# Nanobody variants against a fungal peptidylprolyl isomerase

The target is a peptidylprolyl isomerase from Basidiomycota, possibly a single domain of it.

Target sequence: MAKPGNRVSMRYVGKLQNGSVFDSNTKGRPFSFRLGKGEVIKGWDEGVKGMQVGSERRLTCPPHLAYGKTKLPGIPANSTLIFDVKLLEIK

Starting nanobody, numbered sequentially like the target: QVQLQESGGGLVQAGGSLRLSCAASGRTSSIYVTGWFRQAPGTEREFVAAISWSDGSTYYADSVKGRFTISIDKAKNTVYLQMNSLKPEDTAVYYCAAIGRSRFGIYRYYWGQGTQVTVSS

Predicted starting complex, target first:
């Protein structure tokens, strides 16, 4: 199971509430990060904990668990973000 | 990879001013937003201010509006936080944070090590 401090490798599709995809990683080199260290939004650091390798989750991240007031390319300010994630590997 | 280094913290009396600096190095072309969070003992890290590298848009927490000003010098890859009219409740470790896009990832945060600001009455 994924625990804080683990390095995890993930697949994901990220969507706005209206269903528009703003980012994805569905093939090629997976996305990797150190869980629980603030490298990703809080919604990911909390939502990936306890995942088993090969499992999938849908993470719904309100602004305070995502990017808050900050506008980014493809992500309006104060957005709720929806991620379908799959855990590929725990190191 | 992005590295962030804060400077400018210290001890100041209430009503005083400090200017924090955050120098970015590494893959700075990948940075979209740089800003500041702060954390007092026993509290969660809270947003303070941020500035966009592309268009200069600024964002402020309500608790600091009118007192703090964030700015950017793109030529030096440095973001500044001018803190005026400081209050004891502004006492915290201030962390520079950047939001950037890694080659294989979503927007991620990069963090500095923090600088202490202490406001005495």
């Amino acid at each position: 199971m994924a625990k804080p401090g683990n390095r995890v490798s993930m697949r994901y599709v990220g969507k706005l509430q209206n269903g528009s995809v703003f980012d994805s990683n569905t093939k090629g080199r997976p996305f990797s990060f150190r869980l629980g260290k603030g490298e990703v939004i809080k919604g990911w650091d909390e939502g990936v904990k306890g995942m088993q390798v090969g499992s999938e989750r849908r993470l719904t991240c309100p602004p305070h668990l995502a990017y808050g007031k900050t506008k980014l390319p493809g992500i309006p300010a104060n957005s709720t973000l929806i991620f379908d994630v799959k855990l590929l590997e725990i190191k | 990879q992005v590295q962030l280094q804060e400077s400018g913290g210290g001890l100041v009396q209430a009503g005083g001013s400090l200017r924090l600096s955050c120098a970015a190095s590494g893959r700075t072309s990948s940075i979209y937003v740089t800003g500041w969070f702060r954390q007092a003992p026993g509290t969660e890290r809270e947003f303070v201010a941020a500035i966009s590298w592309s268009d200069g848009s600024t964002y402020y927490a309500d608790s600091v509006k009118g007192r703090f000003t964030i700015s950017i010098d793109k030529a030096k890859n440095t973001v500044y936080l001018q803190m005026n009219s400081l209050k004891p409740e502004d006492t915290a470790v201030y962390y520079c944070a950047a939001i950037g896009r890694s080659r294989f990832g979503i927007y991620r945060y990069y963090w500095g090590q923090g600088t202490q600001v202490t406001v005495s009455s």

All structures and outcomes here are computed predictions, untested by experiment.

## 1. Y59→D, S102→Y, F104→Y

In the nanobody's CDR2, Y59 rests against target T70. In CDR3, S102 grazes target F31, while F104 lies against target R29 and makes a backbone hydrogen bond to target N25.

The variant ranks lower than the starting design, which remains the parent. D59 gains a salt bridge to target K69, but Y102 finds no stable partner, and Y104 loses the hydrogen bond. Nanobody Y60 also loses its backbone bond to target K69. These losses may outweigh the new charge pair.

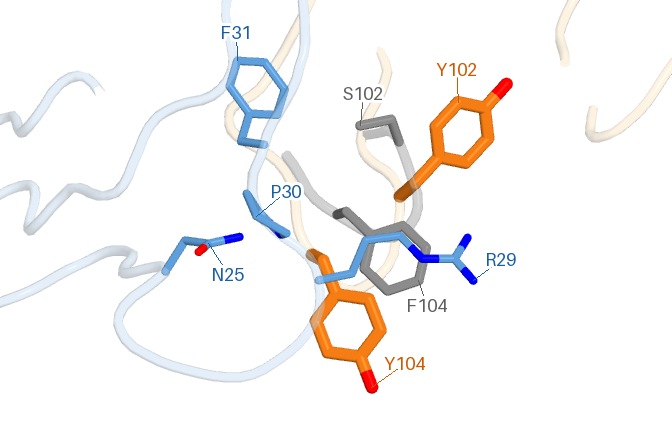
F104→Y and S102→Y near target N25, R29 and F31, with old side chains in gray, new ones in orange and target residues in blue. Throughout, dashed lines are the polar contacts of just the one model drawn; the text goes by what most predictions agree on, which may be fewer bonds.

## 2. Y32→N, F104→G

Y32, in CDR1, contacts target P73. The second mutation removes the F104 ring from beside target R29.

Predicted binding is improved, and this variant becomes the parent. N32 meets target L72, G104 keeps the backbone bond to target N25, and nanobody I106 now reaches target V40. Glycine's flexibility may help CDR3 settle, though neither mutation is tested alone.

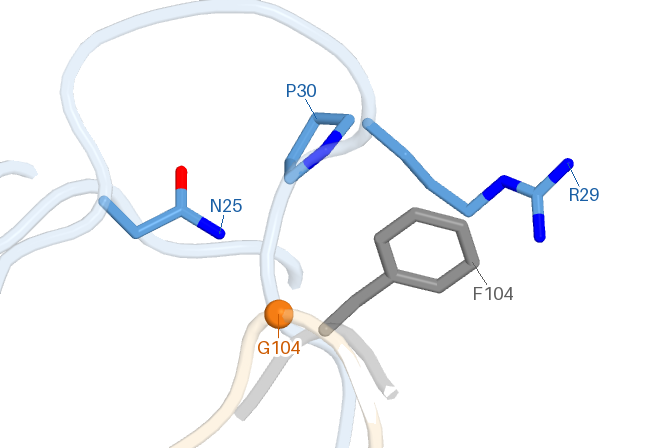
F104→G beside target N25, R29 and P30.

## 3. Y59→N, Y107→H, R108→S

Y59 now touches target K69 and T70. In CDR3, Y107 sits among target Y67, L72 and I75, hydrogen-bonding to Y67 and P73. R108 contacts target F31, bonds to the target S32 backbone and forms a salt bridge with target E39.

This variant is expected to be a weaker binder and is dropped. N59 retains only target K69, H107 loses target I75 and P73, and S108 is too short and uncharged to replace arginine. Losing the salt bridge is one plausible cost among several.

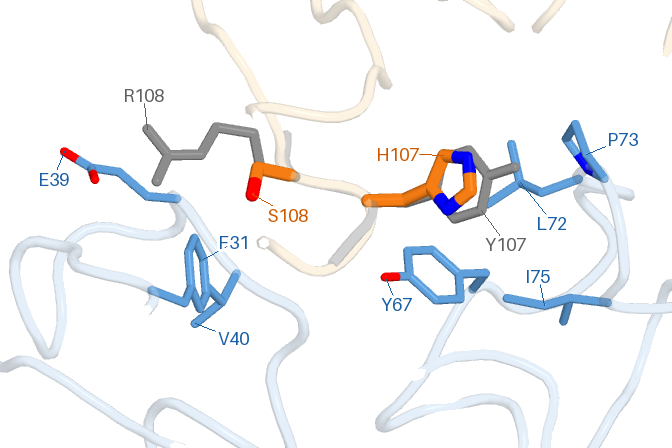
Y107→H and R108→S with target F31, E39, Y67, L72 and P73.

## 4. N32→Y, S52→D, Y59→V

N32, next to target L72, reverts to tyrosine. In CDR2, S52 has no lasting target contact, while Y59 lies against target K69 and T70.

The variant is superior by the score and becomes the parent. Y32 returns to target P73, and V59 keeps contact with target K69. Both D52 and the existing nanobody D55 form salt bridges with target K71. Pairing acids with this lysine probably helps, although the three mutations share the credit.

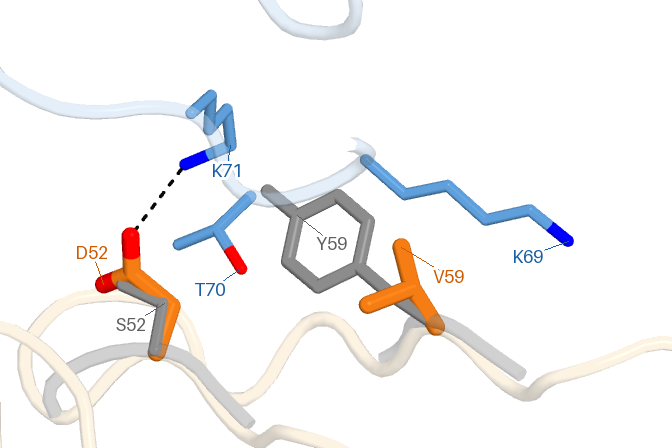
Y59→V and S52→D beside target K69, T70 and K71.

## 5. V33→G, Y109→F

V33, in CDR1, leans on target T70. Y109, in CDR3, contacts target I41 and Y67 and shares a backbone hydrogen bond with target E39.

The pair is predicted to destabilize the complex greatly, so the parent stays. G33 has no lasting contact, and F109 keeps only target Y67. The salt bridge from nanobody framework E44 to target K42 also disappears. Trimming both side chains may loosen the fit across a wide area.

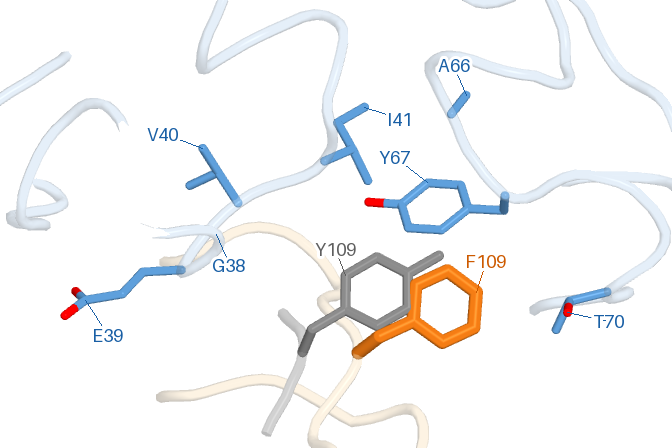
Y109→F with target E39, I41 and Y67.

## 6. V33→M

This time only V33, the neighbor of target T70, changes.

The variant ranks lower and is set aside. M33 still touches target T70, so the contacts do not explain the drop. A compact, branched side chain may simply fit better than a long, flexible one.

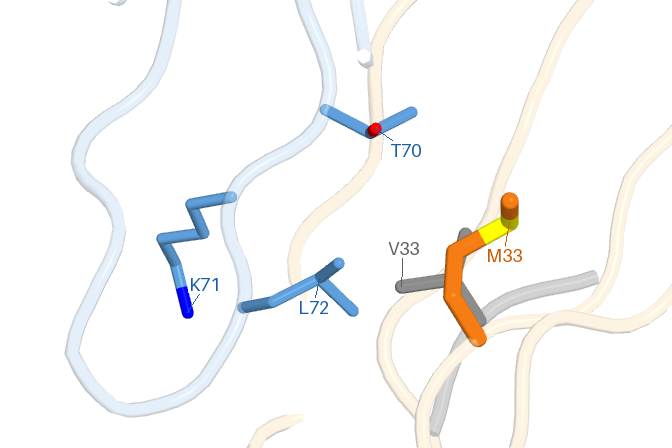
V33→M beside target T70, K71 and L72.

## 7. V59→W, G105→V

V59 contacts target K69. G105, in CDR3, only brushes target Y12, D23 and F31.

Predicted binding is sharply reduced, and the parent is kept. Neither new side chain makes firm contact. Nanobody D52 loses its salt bridge to target K71, and nanobody Y60 and D62 lose their bonds to target K69. The added bulk, at either site, may displace the binder.

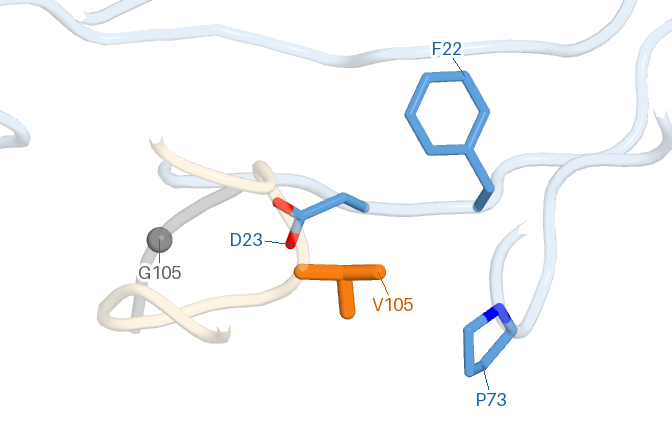
G105→V near target F22, D23 and P73, with the old binder superimposed on the new pose.

## 8. Y107→P

Y107 touches target Y67, L72, P73 and I75. Its backbone bonds to target Y67, and it also hydrogen-bonds to the target P73 backbone.

Proline is predicted to stabilize the complex, and this variant becomes the parent. P107 keeps the backbone bond and the contacts with target Y67 and L72. Nanobody I106 gains target F83 and nanobody Y32 gains target L72, although nanobody R101 loses its salt bridge to target D23. Proline restricts the backbone, which may hold CDR3 in a suitable shape and offset the smaller side chain.

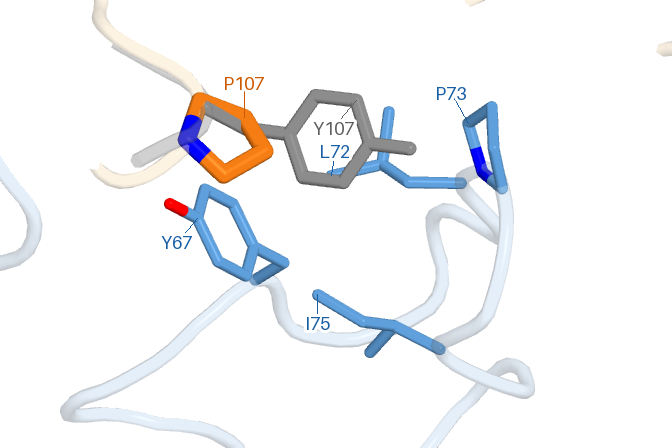
Y107→P with target Y67, L72, P73 and I75.

## 9. S57→E, I99→D, P107→R

S57, in CDR2, lies at the edge of target K71. I99, in CDR3, contacts target Y67, T70 and L72, sharing Y67 and L72 with P107.

The variant is far inferior by the score and is discarded. It has no reliable predicted placement, so new contacts cannot be read. Putting two charges against a largely nonpolar patch is a likely cause, since burying them means shedding bound water.

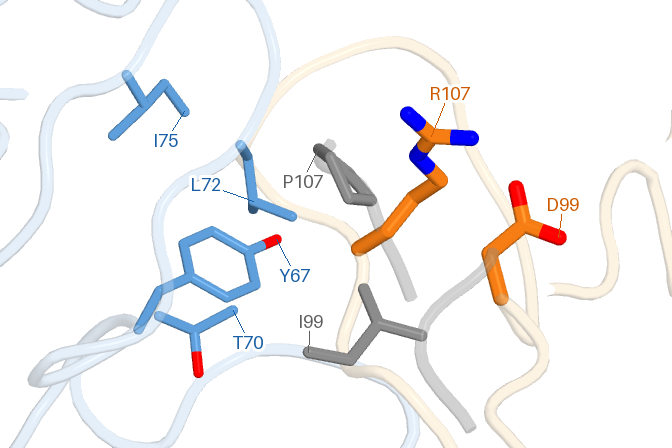
P107→R and I99→D with target Y67, T70, L72 and I75.

## 10. I106→Y, P107→W

I106 fills a hydrophobic pocket of target Y12, F31, V40, W44 and F83, with a backbone bond to Y12. P107 lies against target Y67 and L72.

Predicted binding is essentially unchanged, and the parent stays. Y106 loses target F83 but adds a hydrogen bond to the target I41 backbone, while W107 reaches target P73. The site seems to accommodate these larger rings, though a gain from one could hide a loss from the other.

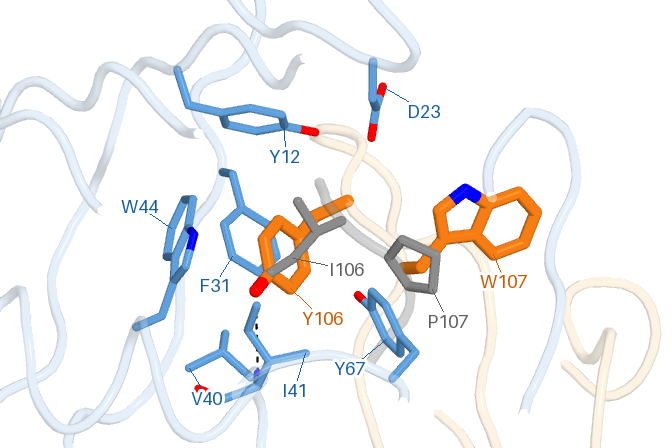
I106→Y and P107→W with target Y12, F31, I41, W44 and Y67.

## 11. R103→Y, G105→P

In CDR3, R103 sits near target R29, a like charge. G105 now makes a backbone hydrogen bond to target Y12.

This variant is expected to be a much weaker binder and is not kept. Y103 only skims target F31. P105 touches target Y12 and F31, but its backbone bond is gone, as is the one from nanobody G104 to target N25. Proline may distort this turn enough to outweigh any relief of charge repulsion.

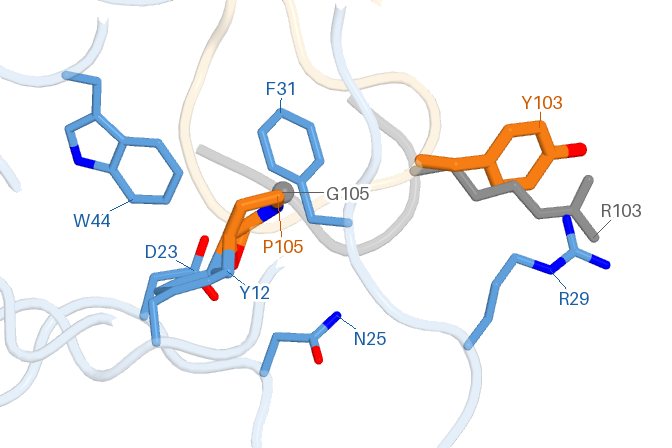
G105→P and R103→Y with target Y12, N25, R29 and F31.

## 12. I106→H

I106, in the pocket lined by target Y12, F31, V40, W44 and F83, changes alone.

The variant ranks lower, leaving the parent in place. H106 keeps most pocket contacts but loses target V40, and nanobody P107 detaches from target Y67. The polar imidazole probably suits this pocket less well than isoleucine or tyrosine's larger, more hydrophobic ring.

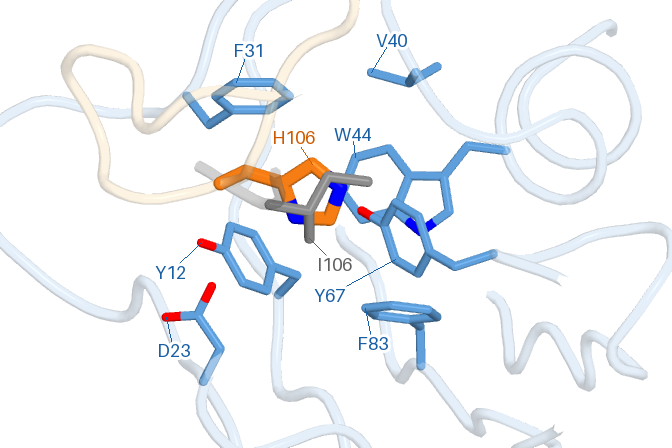
I106→H with target Y12, F31, V40, W44 and F83.

## 13. I99→T, G104→F, P107→S

I99 and P107 both contact target Y67 and L72, and G104 bonds through its backbone to target N25.

Predicted binding is greatly reduced, and the variant is dropped. No dependable binding arrangement emerges. Phenylalanine at 104 was compatible with the starting complex, so suspicion falls more on the two polar side chains at the nonpolar patch.

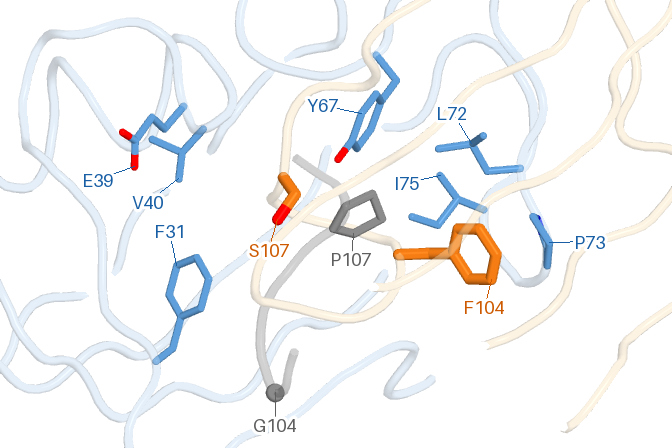
P107→S and G104→F with target F31, Y67, L72 and P73.

## 14. V33→A, I99→A, I106→G

Three hydrophobic side chains shrink: V33 at target T70, I99 at target Y67, T70 and L72, and I106 in the pocket.

The variant is far inferior by the score, so the parent stands. A33 makes only glancing contact, A99 loses target T70, and G106 retains just its backbone bond to target Y12. Salt bridges to target K42 and K69 also break. The vacated pocket is a likely contributor, though its share is not isolated.

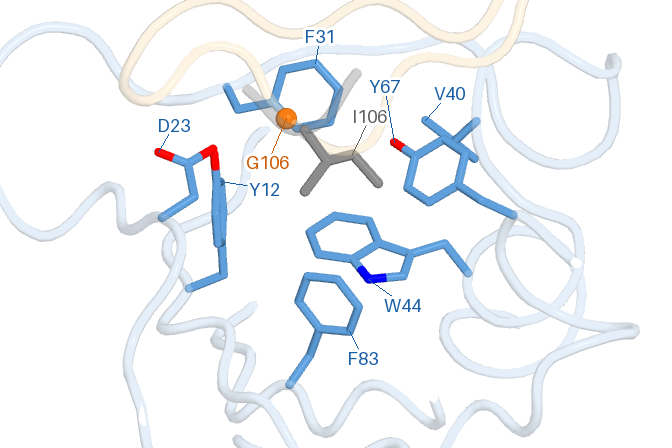
I106→G with target Y12, F31, V40, W44 and F83.

## 15. G105→I

G105, with its backbone bond to target Y12, is the only residue changed.

The mutation is predicted to destabilize the complex severely and is not carried forward. I105 loses that bond and makes little contact. Nanobody G104 loses target N25, and nanobody I106 loses target V40. The turn may need glycine's small size or its unusual backbone angles.

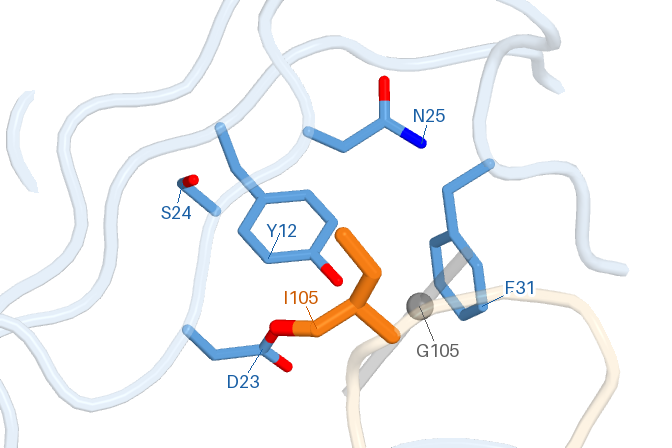
G105→I with target Y12, D23, N25 and F31.

## 16. G105→V

The same glycine, bonded to target Y12, becomes valine, now without an accompanying mutation at 59.

This variant ranks far lower, and the parent is retained. V105 touches target F31 but loses the backbone bond, and nanobody I106 again loses target V40. Even a smaller branched side chain seems to disturb the turn, which could account for much of the drop in variant 7.

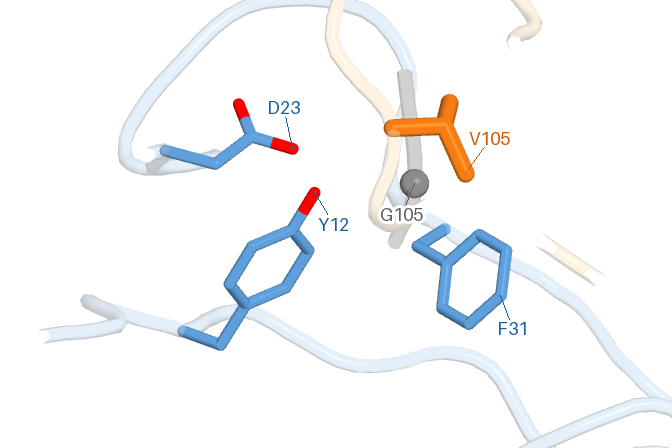
G105→V with target Y12, D23 and F31.

## The best design

Variant 8 is the best overall. It carries S52→D, Y59→V, F104→G and Y107→P, ranks far higher than the starting design and has a confidently predicted interface.

Final sequence: QVQLQESGGGLVQAGGSLRLSCAASGRTSSIYVTGWFRQAPGTEREFVAAIDWSDGSTVYADSVKGRFTISIDKAKNTVYLQMNSLKPEDTAVYYCAAIGRSRGGIPRYYWGQGTQVTVSS

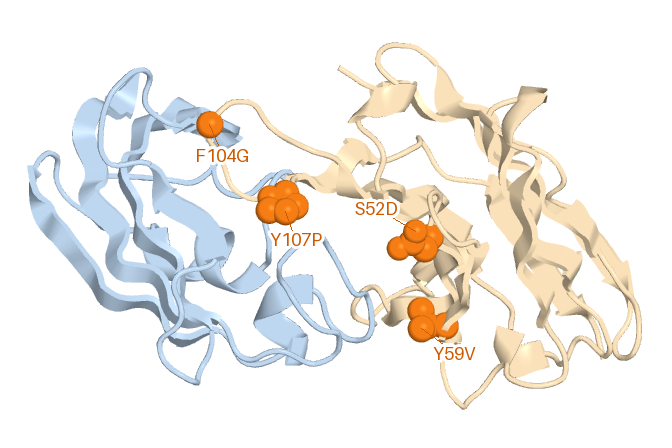
The final complex, with the target pale blue, the nanobody pale orange and side chains that differ from the start as orange spheres.

## What this target wants from a binder

The predictions favor an interface centered on CDR3. Nanobody position 106 should fill the pocket of target Y12, F31, V40, W44 and F83 with a hydrophobic side chain such as isoleucine. Tyrosine is tolerated alongside W107, whereas histidine fares worse. Position 105 should stay glycine, and G104 suits the adjacent backbone bond to target N25.

Nonpolar I99 and P107 are favored against target Y67 and L72, as is compact V33 against target T70. Around this core, the best design pairs D52 and D55 with target K71, D62 with target K69, E44 with target K42, and R108 with target E39. Y109 adds a backbone bond to target E39 and contacts target I41 and Y67.

The predictions argue against replacing G105, emptying the pocket, or placing charged or small polar side chains at 99 and 107, though these last two changes appear only in combination with others.